The target is dCTP deaminase from a bacterium of the candidate phyla: MILSDRDIKIALKKKELIVKPKPDLAVQLGSSSLDLRLGYTFRFFKHRKQAFVDPFDKKTTEGMTEEVTISAKEPYVIHPNEFVLASTLEWVEWGDALAARVEGRSSLGRLGLVIHSTAGHIDAGWRGTITLELRNIGMAPILLYPKMRICQLIFEPLSSPAEQPYTLKPGAKYHSKEGTTETAISKENL

The starting design is a 66-residue helical minibinder: MTLDEIADEARAFFADYRDDPQGQALWAHFLILHDQFKAQGGDDDEDYREALRYALRVARRYLESR

This is the structural model for those sequences.
């Protein structure tokens, strides 16, 4: 079972689902999904002379990526076969009774843009932006502009509230600094 | 220039590439951008107009330099 457009509107109104900046429902709300927009930062993988990356050896993984910030005037150009990390513009949060799945948009998918290389599941109790694993498997470069609708969320109610939602799991990487302090979700962002 | 006027310019350009698979992909991408920019800000947003012109410039440079 997934949330319909009616259910998503109710969840937003009751603050059971929080999306910042506030979504433009006329544009972003589908019949059973909520479109999210592309943010401004990308992490790309630098050219390396090493034959392999060893995930257990920091020397082969350290410094392998670089961050770039794009603008409305100069988008990120993702070339065929390129892989890059990006994030959504929207910071999203929901409680222990919802999980979500992030899916691509069919129009961009037909160009060869893949927005997730593995599973798109997002745990109950999520707080943060959504990291996108972008790859161009098409034949021509794709321009990625900030604020373009890049993916969609599909919300799945849990049969019962999660006992260990993401923000309460031991070792959740970002929740202690950003999810539990007012400075991470600063009033100035409103 | 409006977003639709920029799209008319783009249509004229991409017509020369109607049988080129990369030209077809770039045209399809351009149309997606045009539709999104119209929906999200329309002609009132100079940034969207500039972005759409830039998209045409990039496509032209790519196709002509092959």
């Amino acid at each position: 079972m997934i949330l319909s457009d009616r259910d998503i509107k109710i969840a937003l109104k009751k603050k059971e689902l929080i999306v910042k900046p506030k979504p433009d429902l006329a544009v972003q709300l589908g019949s059973s999904s909520l479109d999210l927009r592309l943010g401004y930062t990308f992490r790309f993988f630098k050219h390396r002379k090493q034959a392999f990356v060893d995930p257990f050896d920091k020397k082969t993984t350290e410094g392998m990526t670089e961050e770039v910030t794009i603008s409305a005037k100069e988008p990120y150009v993702i070339h065929p076969n390129e892989f890059v990390l990006a994030s959504t513009l929207e910071w999203v949060e929901w409680g222990d009774a919802l999980a979500a799945r992030v899916e691509g948009r069919s129009s961009l998918g037909r160009l060869g843009l893949v927005i997730h290389s593995t599973a798109g599941h997002i745990d109950a109790g999520w707080r943060g932006t959504i990291t996108l694993e972008l790859r161009n498997i098409g034949m021509a470069p794709i321009l990625l502009y900030p604020k373009m609708r890049i993916c969609q969320l599909i919300f799945e109610p849990l049969s019962s509230p999660a006992e260990q939602p993401y923000t309460l799991k031991p070792g959740a990487k970002y929740h202690s600094k950003e999810g539990t302090t007012e400075t991470a979700i600063s009033k100035e962002n409103l | 220039m409006t977003l639709d006027e920029i799209a008319d310019e783009a249509r004229a350009f991409f017509a020369d590439y109607r049988d080129d698979p990369q030209g077809q992909a770039l045209w399809a991408h351009f149309l997606i951008l045009h539709d999104q920019f119209k929906a999200q800000g329309g002609d009132d947003d100079e940034d969207y107009r500039e972005a759409l012109r830039y998209a045409l410039r990039v496509a032209r440079r790519y196709l002509e330099s092959r």

The site centres on the target's stretch from M139 to R149, which mixes hydrophobic residues such as P141, I142, L143 and Y145 with the positively charged K147 and R149. Nearby on the target are the helical residues S107, L108 and L111, along with K73, P75 and V77. The binder meets this surface with its second and third helices.

Nothing here was measured: the structures and the effects of every substitution are computational predictions. Each variant is built from the best design so far and compared with it.

## Variant 1: positions 15 and 40

What happens when A15R in helix 1 is combined with Q40M in helix 2?

Result: A large predicted gain, and both substitutions are carried forward. Q40 hydrogen-bonds to the target's K147 backbone and to R149, whereas M40 rests against K147 and M148. The target's R149 now forms a salt bridge with binder D35 and a new hydrogen bond with binder Q36. Position 15 has no stable target contact before or after, but the two substitutions arrive together, so neither can take the credit alone.

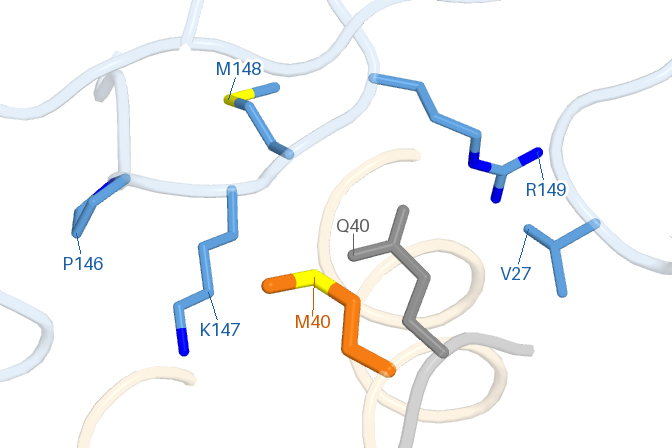
Q40M near the target's K147, M148 and R149, with the old side chain gray, the new one orange and target residues blue. Dashes in these pictures mark polar contacts in a single prediction; the text goes by what most predictions agree on, which may be fewer bonds.

## Variant 2: position 26

How does L26K, in helix 2, change the prediction?

Result: Predicted affinity is far lower, so leucine stays. L26 lies against the target's A140 and P141, while the lysine variant has no reliable placement on the target. Those small nonpolar residues offer nothing to balance a charge, which may explain the loss.

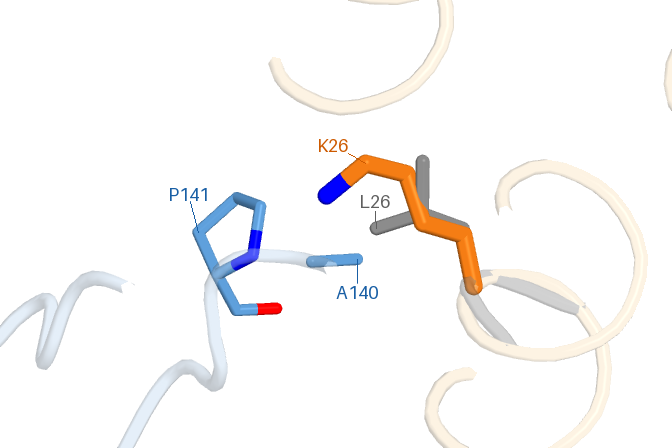
L26K beside the target's A140 and P141, with the variant laid onto the earlier design's pose.

## Variant 3: positions 22 and 32

What comes of pairing Q22D with I32H, both in helix 2?

Result: The pair comes out far behind in the prediction and is dropped. Q22 touches the target's M139 and hydrogen-bonds to its backbone, and I32 nestles against S107, L108 and L111. With both replaced, the binding arrangement is uncertain. Aspartate is shorter than glutamine and histidine more polar than isoleucine, so either or both could be responsible.

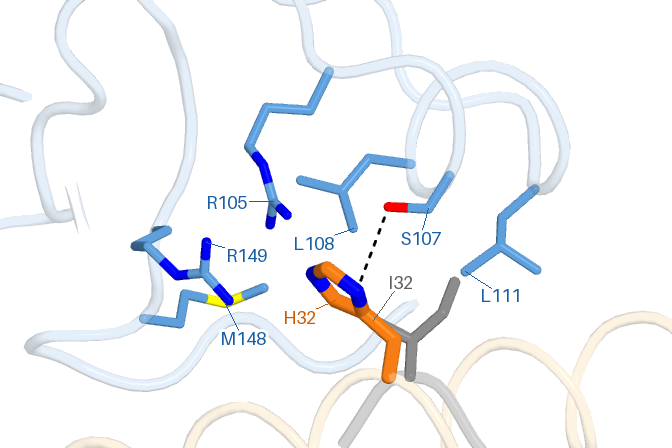
I32H near the target's S107, L108 and L111.

## Variant 4: position 40

What does M40F do to the design?

Result: Predicted affinity falls sharply, and methionine remains. M40 lies along the target's K147 and M148, but with phenylalanine the complex cannot be modelled with confidence. Both side chains are hydrophobic, so the difficulty may be shape: a broad, rigid ring cannot bend to fit as methionine does.

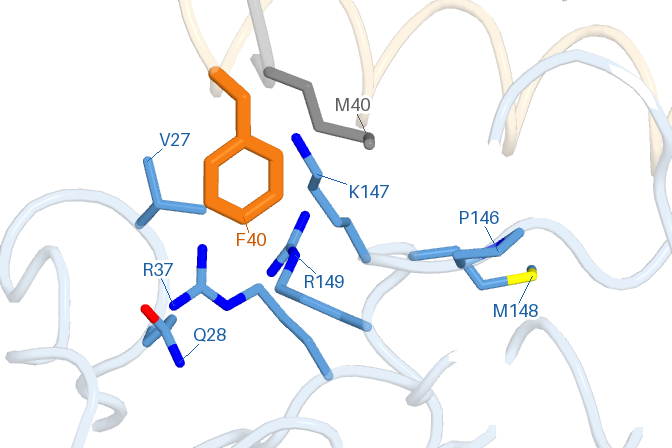
M40F near the target's V27, K147, M148 and R149.

## Variant 5: position 58

How does the design respond to V58Y in helix 3?

Result: Predicted affinity rises, and Y58 joins the best design so far. Valine only grazes the target's L143, while tyrosine reaches across V77, P141 and L143. The ring probably covers hydrophobic surface that valine leaves open. The gain comes even though binder Q36 loses its hydrogen bond to the side chain of the target's R149.

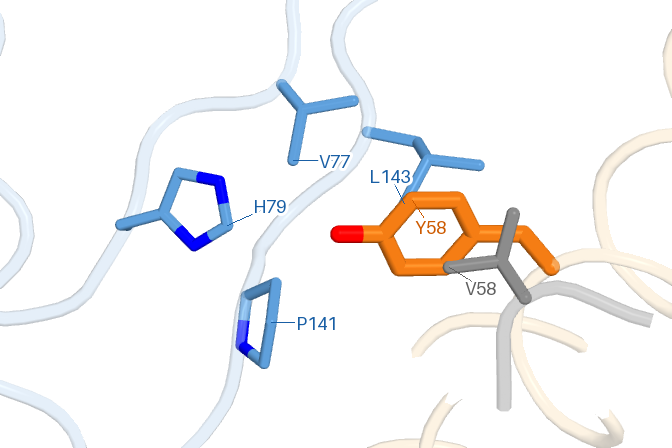
V58Y among the target's V77, H79, P141 and L143.

## Variant 6: position 55

What is the effect of A55M, one turn earlier in helix 3?

Result: Predicted affinity is about the same, so alanine is retained. A55 brushes the target's L143 and Y145, and methionine makes firmer contact with L143. That leucine already has binder residues around it, so further coverage may add little.

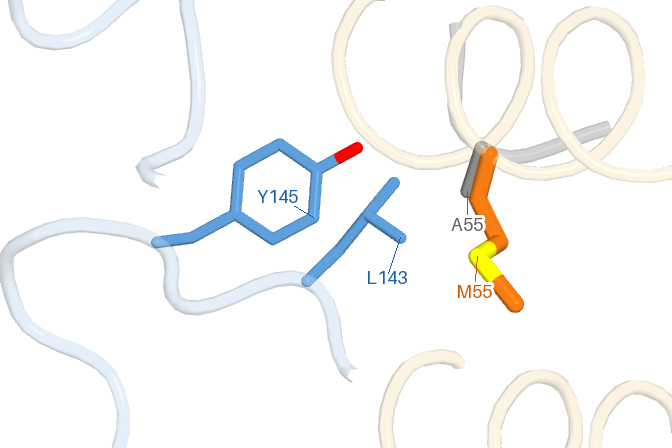
A55M beside the target's L143 and Y145.

## Variant 7: position 37

Where does F37D, in helix 2, leave the design?

Result: It brings a large predicted loss and is set aside. F37 sits against the target's Y145, whereas aspartate loses that contact and only skims M148. A short, charged side chain is probably a poor substitute for a nonpolar ring next to this tyrosine.

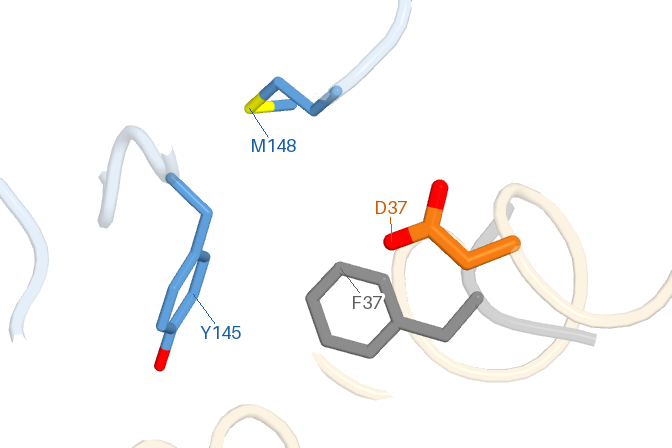
F37D near the target's Y145 and M148.

## Variant 8: position 29

What follows from H29N in the middle of helix 2?

Result: The variant comes out ahead in the prediction and becomes the best design so far. Like histidine, asparagine contacts the target's L111, I142 and L143 and hydrogen-bonds to the L143 backbone.

The differences lie elsewhere. Binder Q22 reaches the target's A140, binder D47 meets K73, and binder Q36 regains its bond to the R149 side chain. Meanwhile, binder L26 eases off the target's A140 and binder Y54 off L143. The smaller side chain may let the helices settle differently while preserving the backbone bond.

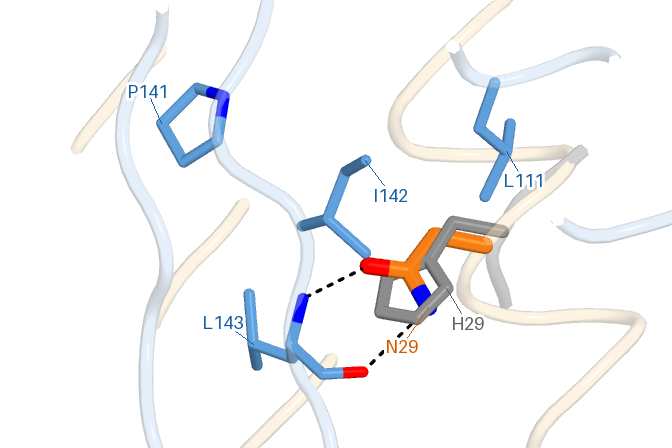
H29N beside the target's L111, I142 and L143.

## Variant 9: position 25

How does A25E, in helix 2, compare?

Result: Predicted affinity is lower, and alanine stays. A25 makes only glancing contact with the target's L111 and A140. Glutamate lies against G138, M139 and A140 and hydrogen-bonds to the backbone of the latter two. Binder L26 returns to the target's A140, but binder N29 loses its packing against L143. That loss, or the cost of partly burying a charge, may outweigh the added bonds.

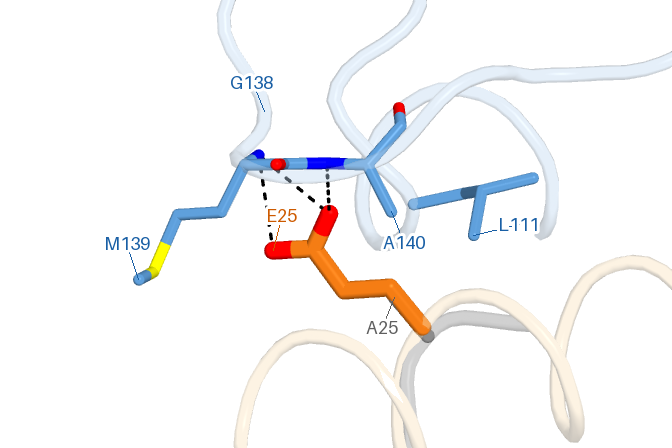
A25E near the target's L111, G138, M139 and A140.

## Variant 10: position 26

What happens with L26E?

Result: Predicted affinity falls steeply, so the substitution is discarded. By now L26 is only in light contact with the target's A140 and P141, yet glutamate leaves the binder without a dependable position on the target. Since lysine also fares badly, this spot seems to disfavor charge of either sign. The leucine may also help the binder's own helices hold together.

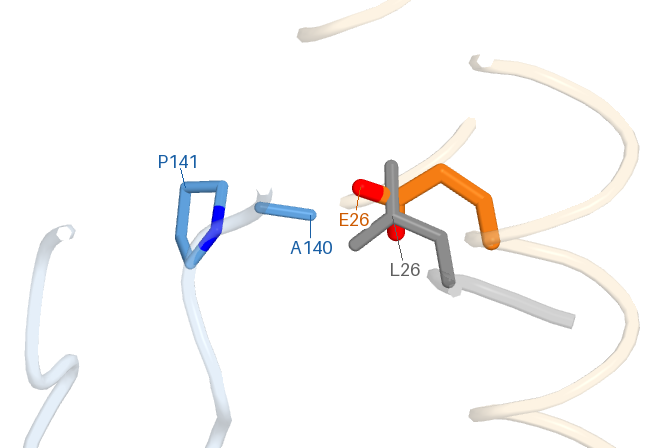
L26E beside the target's A140 and P141.

## Variant 11: position 58

What difference does Y58L make?

Result: A predicted loss, so tyrosine is kept. Leucine holds on to the target's L143 and picks up P75, but gives up V77 and P141. Binder Y54 and A55 gain contacts with the target's E74 and Y145 respectively, while binder Q36 loses a bond to R149 and binder M40 leaves K147. Taken with valine, this suggests that position 58 benefits from the reach of a ring.

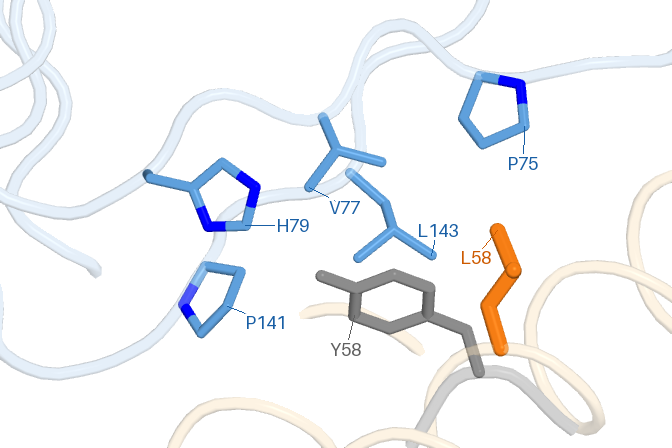
Y58L among the target's P75, V77, P141 and L143.

## Variant 12: position 39

How does the prediction move with A39K in helix 2?

Result: Predicted affinity is essentially unchanged, and A39 remains. Alanine sits at the fringe of the target's V27 and R149. Lysine leans on V27 but brings its positive charge close to that of R149. Binder M40 gains contact with the target's M148, while the bond from binder Q36 to the R149 side chain and a salt bridge from binder D47 to K73 disappear. These effects may roughly cancel.

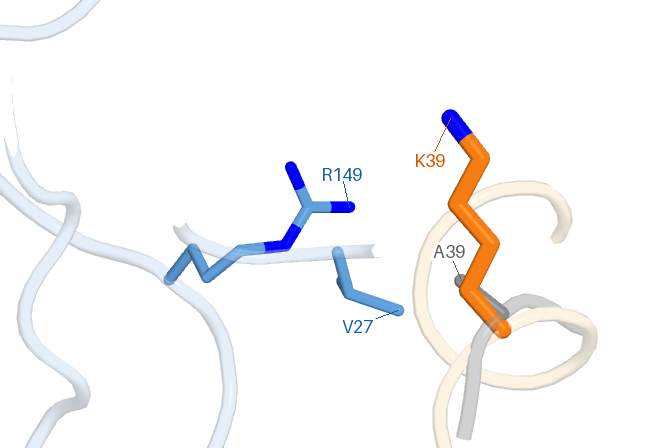
A39K near the target's V27 and R149.

## Variant 13: position 36

What does Q36M, in helix 2, bring?

Result: The variant falls behind in the prediction and is not kept. Q36 contacts the target's M148 and R149, hydrogen-bonding to both the backbone and the side chain of R149. Methionine retains only the M148 contact. The two side chains are similar in length, which points to glutamine's amide as the useful feature.

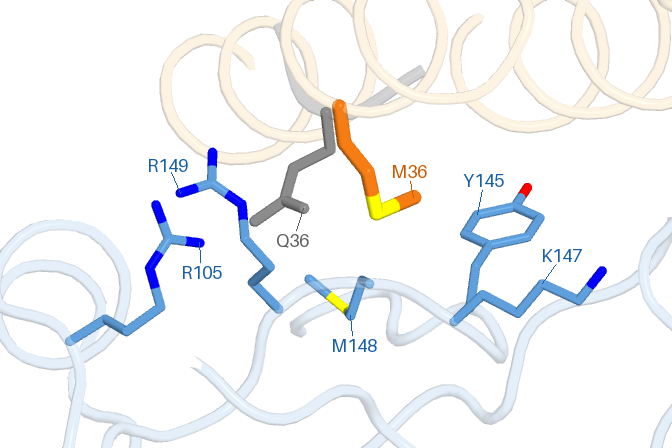
Q36M near the target's K147, M148 and R149.

## Variant 14: position 37

How does F37Y fare?

Result: Predicted affinity falls, so phenylalanine stays. The added hydroxyl leaves the ring only loosely touching the target's Y145. Binder E50 gains contact with the target's K73, and the backbone of binder A55 bonds to Y145. However, binder N29 loses the target's I142, binder Q36 a bond to R149, and binder D47 its salt bridge with K73. As with aspartate, a polar group here seems to disturb the fit against Y145.

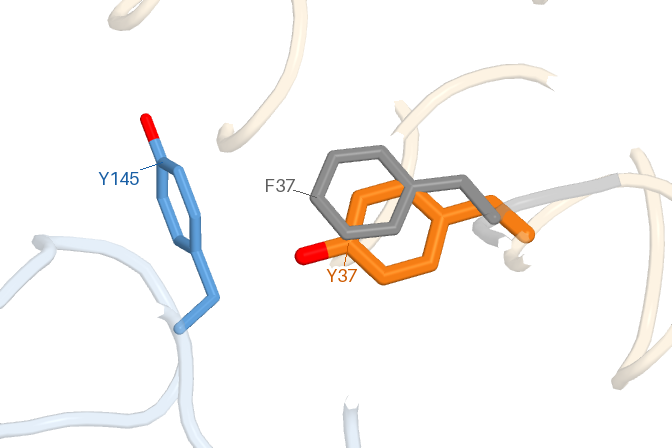
F37Y beside the target's Y145.

## Variant 15: position 21

What is the effect of P21E at the start of helix 2?

Result: The prediction shows no real change, and proline is retained. P21 rests on the target's M139, which glutamate hardly reaches. This edge contact appears to contribute little, and a charge here can probably stay exposed to water.

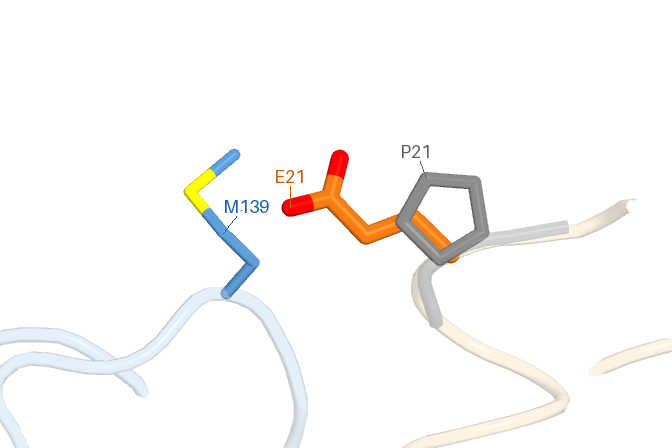
P21E beside the target's M139.

## Variant 16: position 62

What comes of Y62F, near the end of helix 3?

Result: The two designs are about level in predicted affinity, so Y62 stays. Either ring lies against the target's P141, a common pairing of aromatic and proline side chains. The hydroxyl appears dispensable.

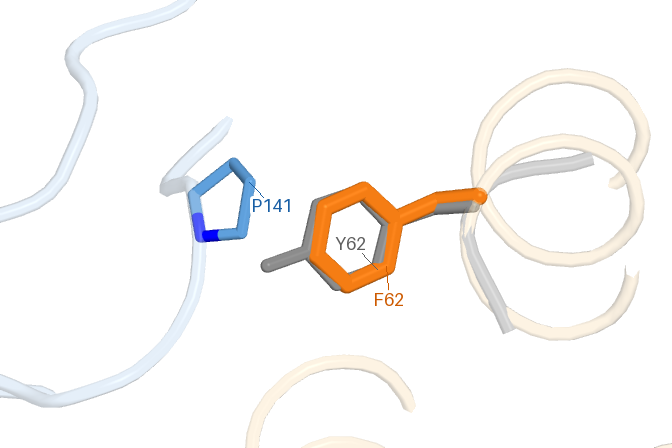
Y62F beside the target's P141.

## Variant 17: positions 29 and 37

What happens when N29D and F37W are made together?

Result: Predicted affinity is much lower, and neither substitution is carried forward. The binder adopts a different pose. D29 gives up the target's L111, I142 and L143 for a faint contact with R127, and W37 has no lasting target contact in place of Y145. Aspartate adds a charge and cannot donate a hydrogen bond as asparagine can, while tryptophan adds bulk. This variant cannot separate their effects.

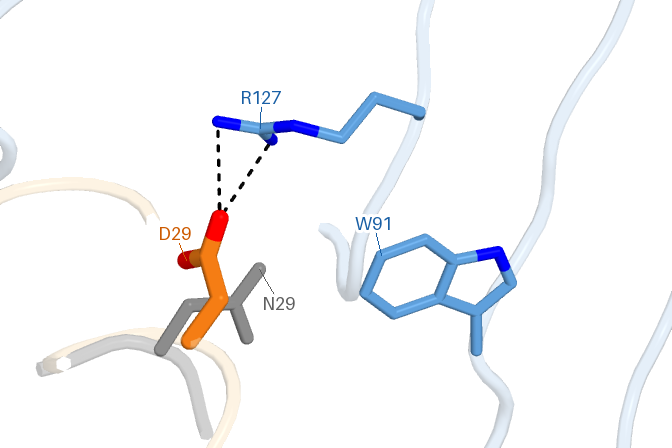
N29D with the target's W91 and R127, with the old binder laid onto the new pose.

## Variant 18: position 40

How does M40I compare with the best design so far?

Result: Predicted affinity holds roughly steady, and methionine is kept. M40 contacts the target's K147, while isoleucine only just reaches V27. Binder Q36 also loses its bond to the target's R149 side chain, and binder D47 its salt bridge with K73. These contacts seem not to be essential, and position 40 appears to accept an aliphatic side chain more readily than a ring.

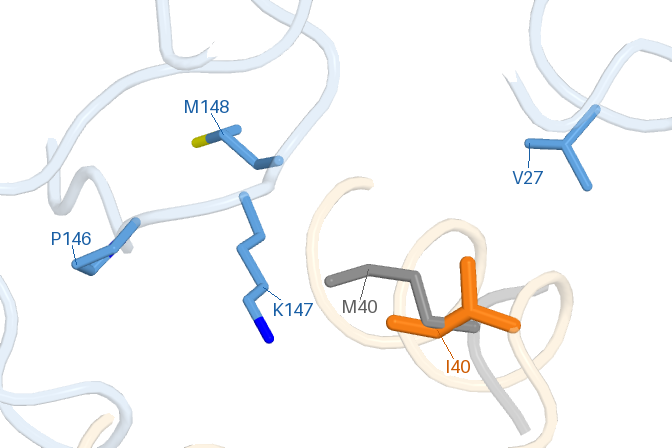
M40I near the target's V27, K147 and M148.

## What the predictions favor

The best design overall is variant 8, which carries A15R, H29N, Q40M and V58Y: MTLDEIADEARAFFRDYRDDPQGQALWANFLILHDQFKAMGGDDDEDYREALRYALRYARRYLESR

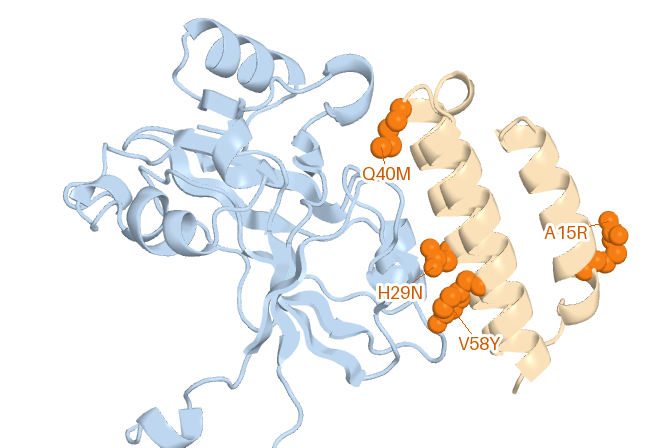
The final complex, with the target pale blue, the binder pale orange and the side chains that differ from the start as orange spheres.

This design has a confidently modelled interface and a far higher predicted affinity than the start.

The predictions favor hydrophobic coverage of the target's P141, L143 and Y145. On the binder, that means a large ring such as tyrosine at 58, phenylalanine at 37, and either of those rings at 62. Binder I32 covers the target's L108 and L111, and binder L33 meets Y145 and M148, though neither is tested alone.

They also favor neutral amides that bond to the target's backbone: binder N29 to L143 and binder Q36 to R149. Binder Q22 does the same at M139, but its separate contribution is unknown. Methionine and isoleucine serve about equally at binder position 40, while the substitutions tried at 21, 39 and 55 change little.

On the binder, the predictions argue against charge of either sign at 26, glutamate at 25, a polar group at 37, a smaller side chain at 58, and phenylalanine at 40. Extra contacts alone do not ensure a predicted gain. This target appears to prefer a close hydrophobic fit, with uncharged hydrogen-bonding groups placed where its backbone is exposed.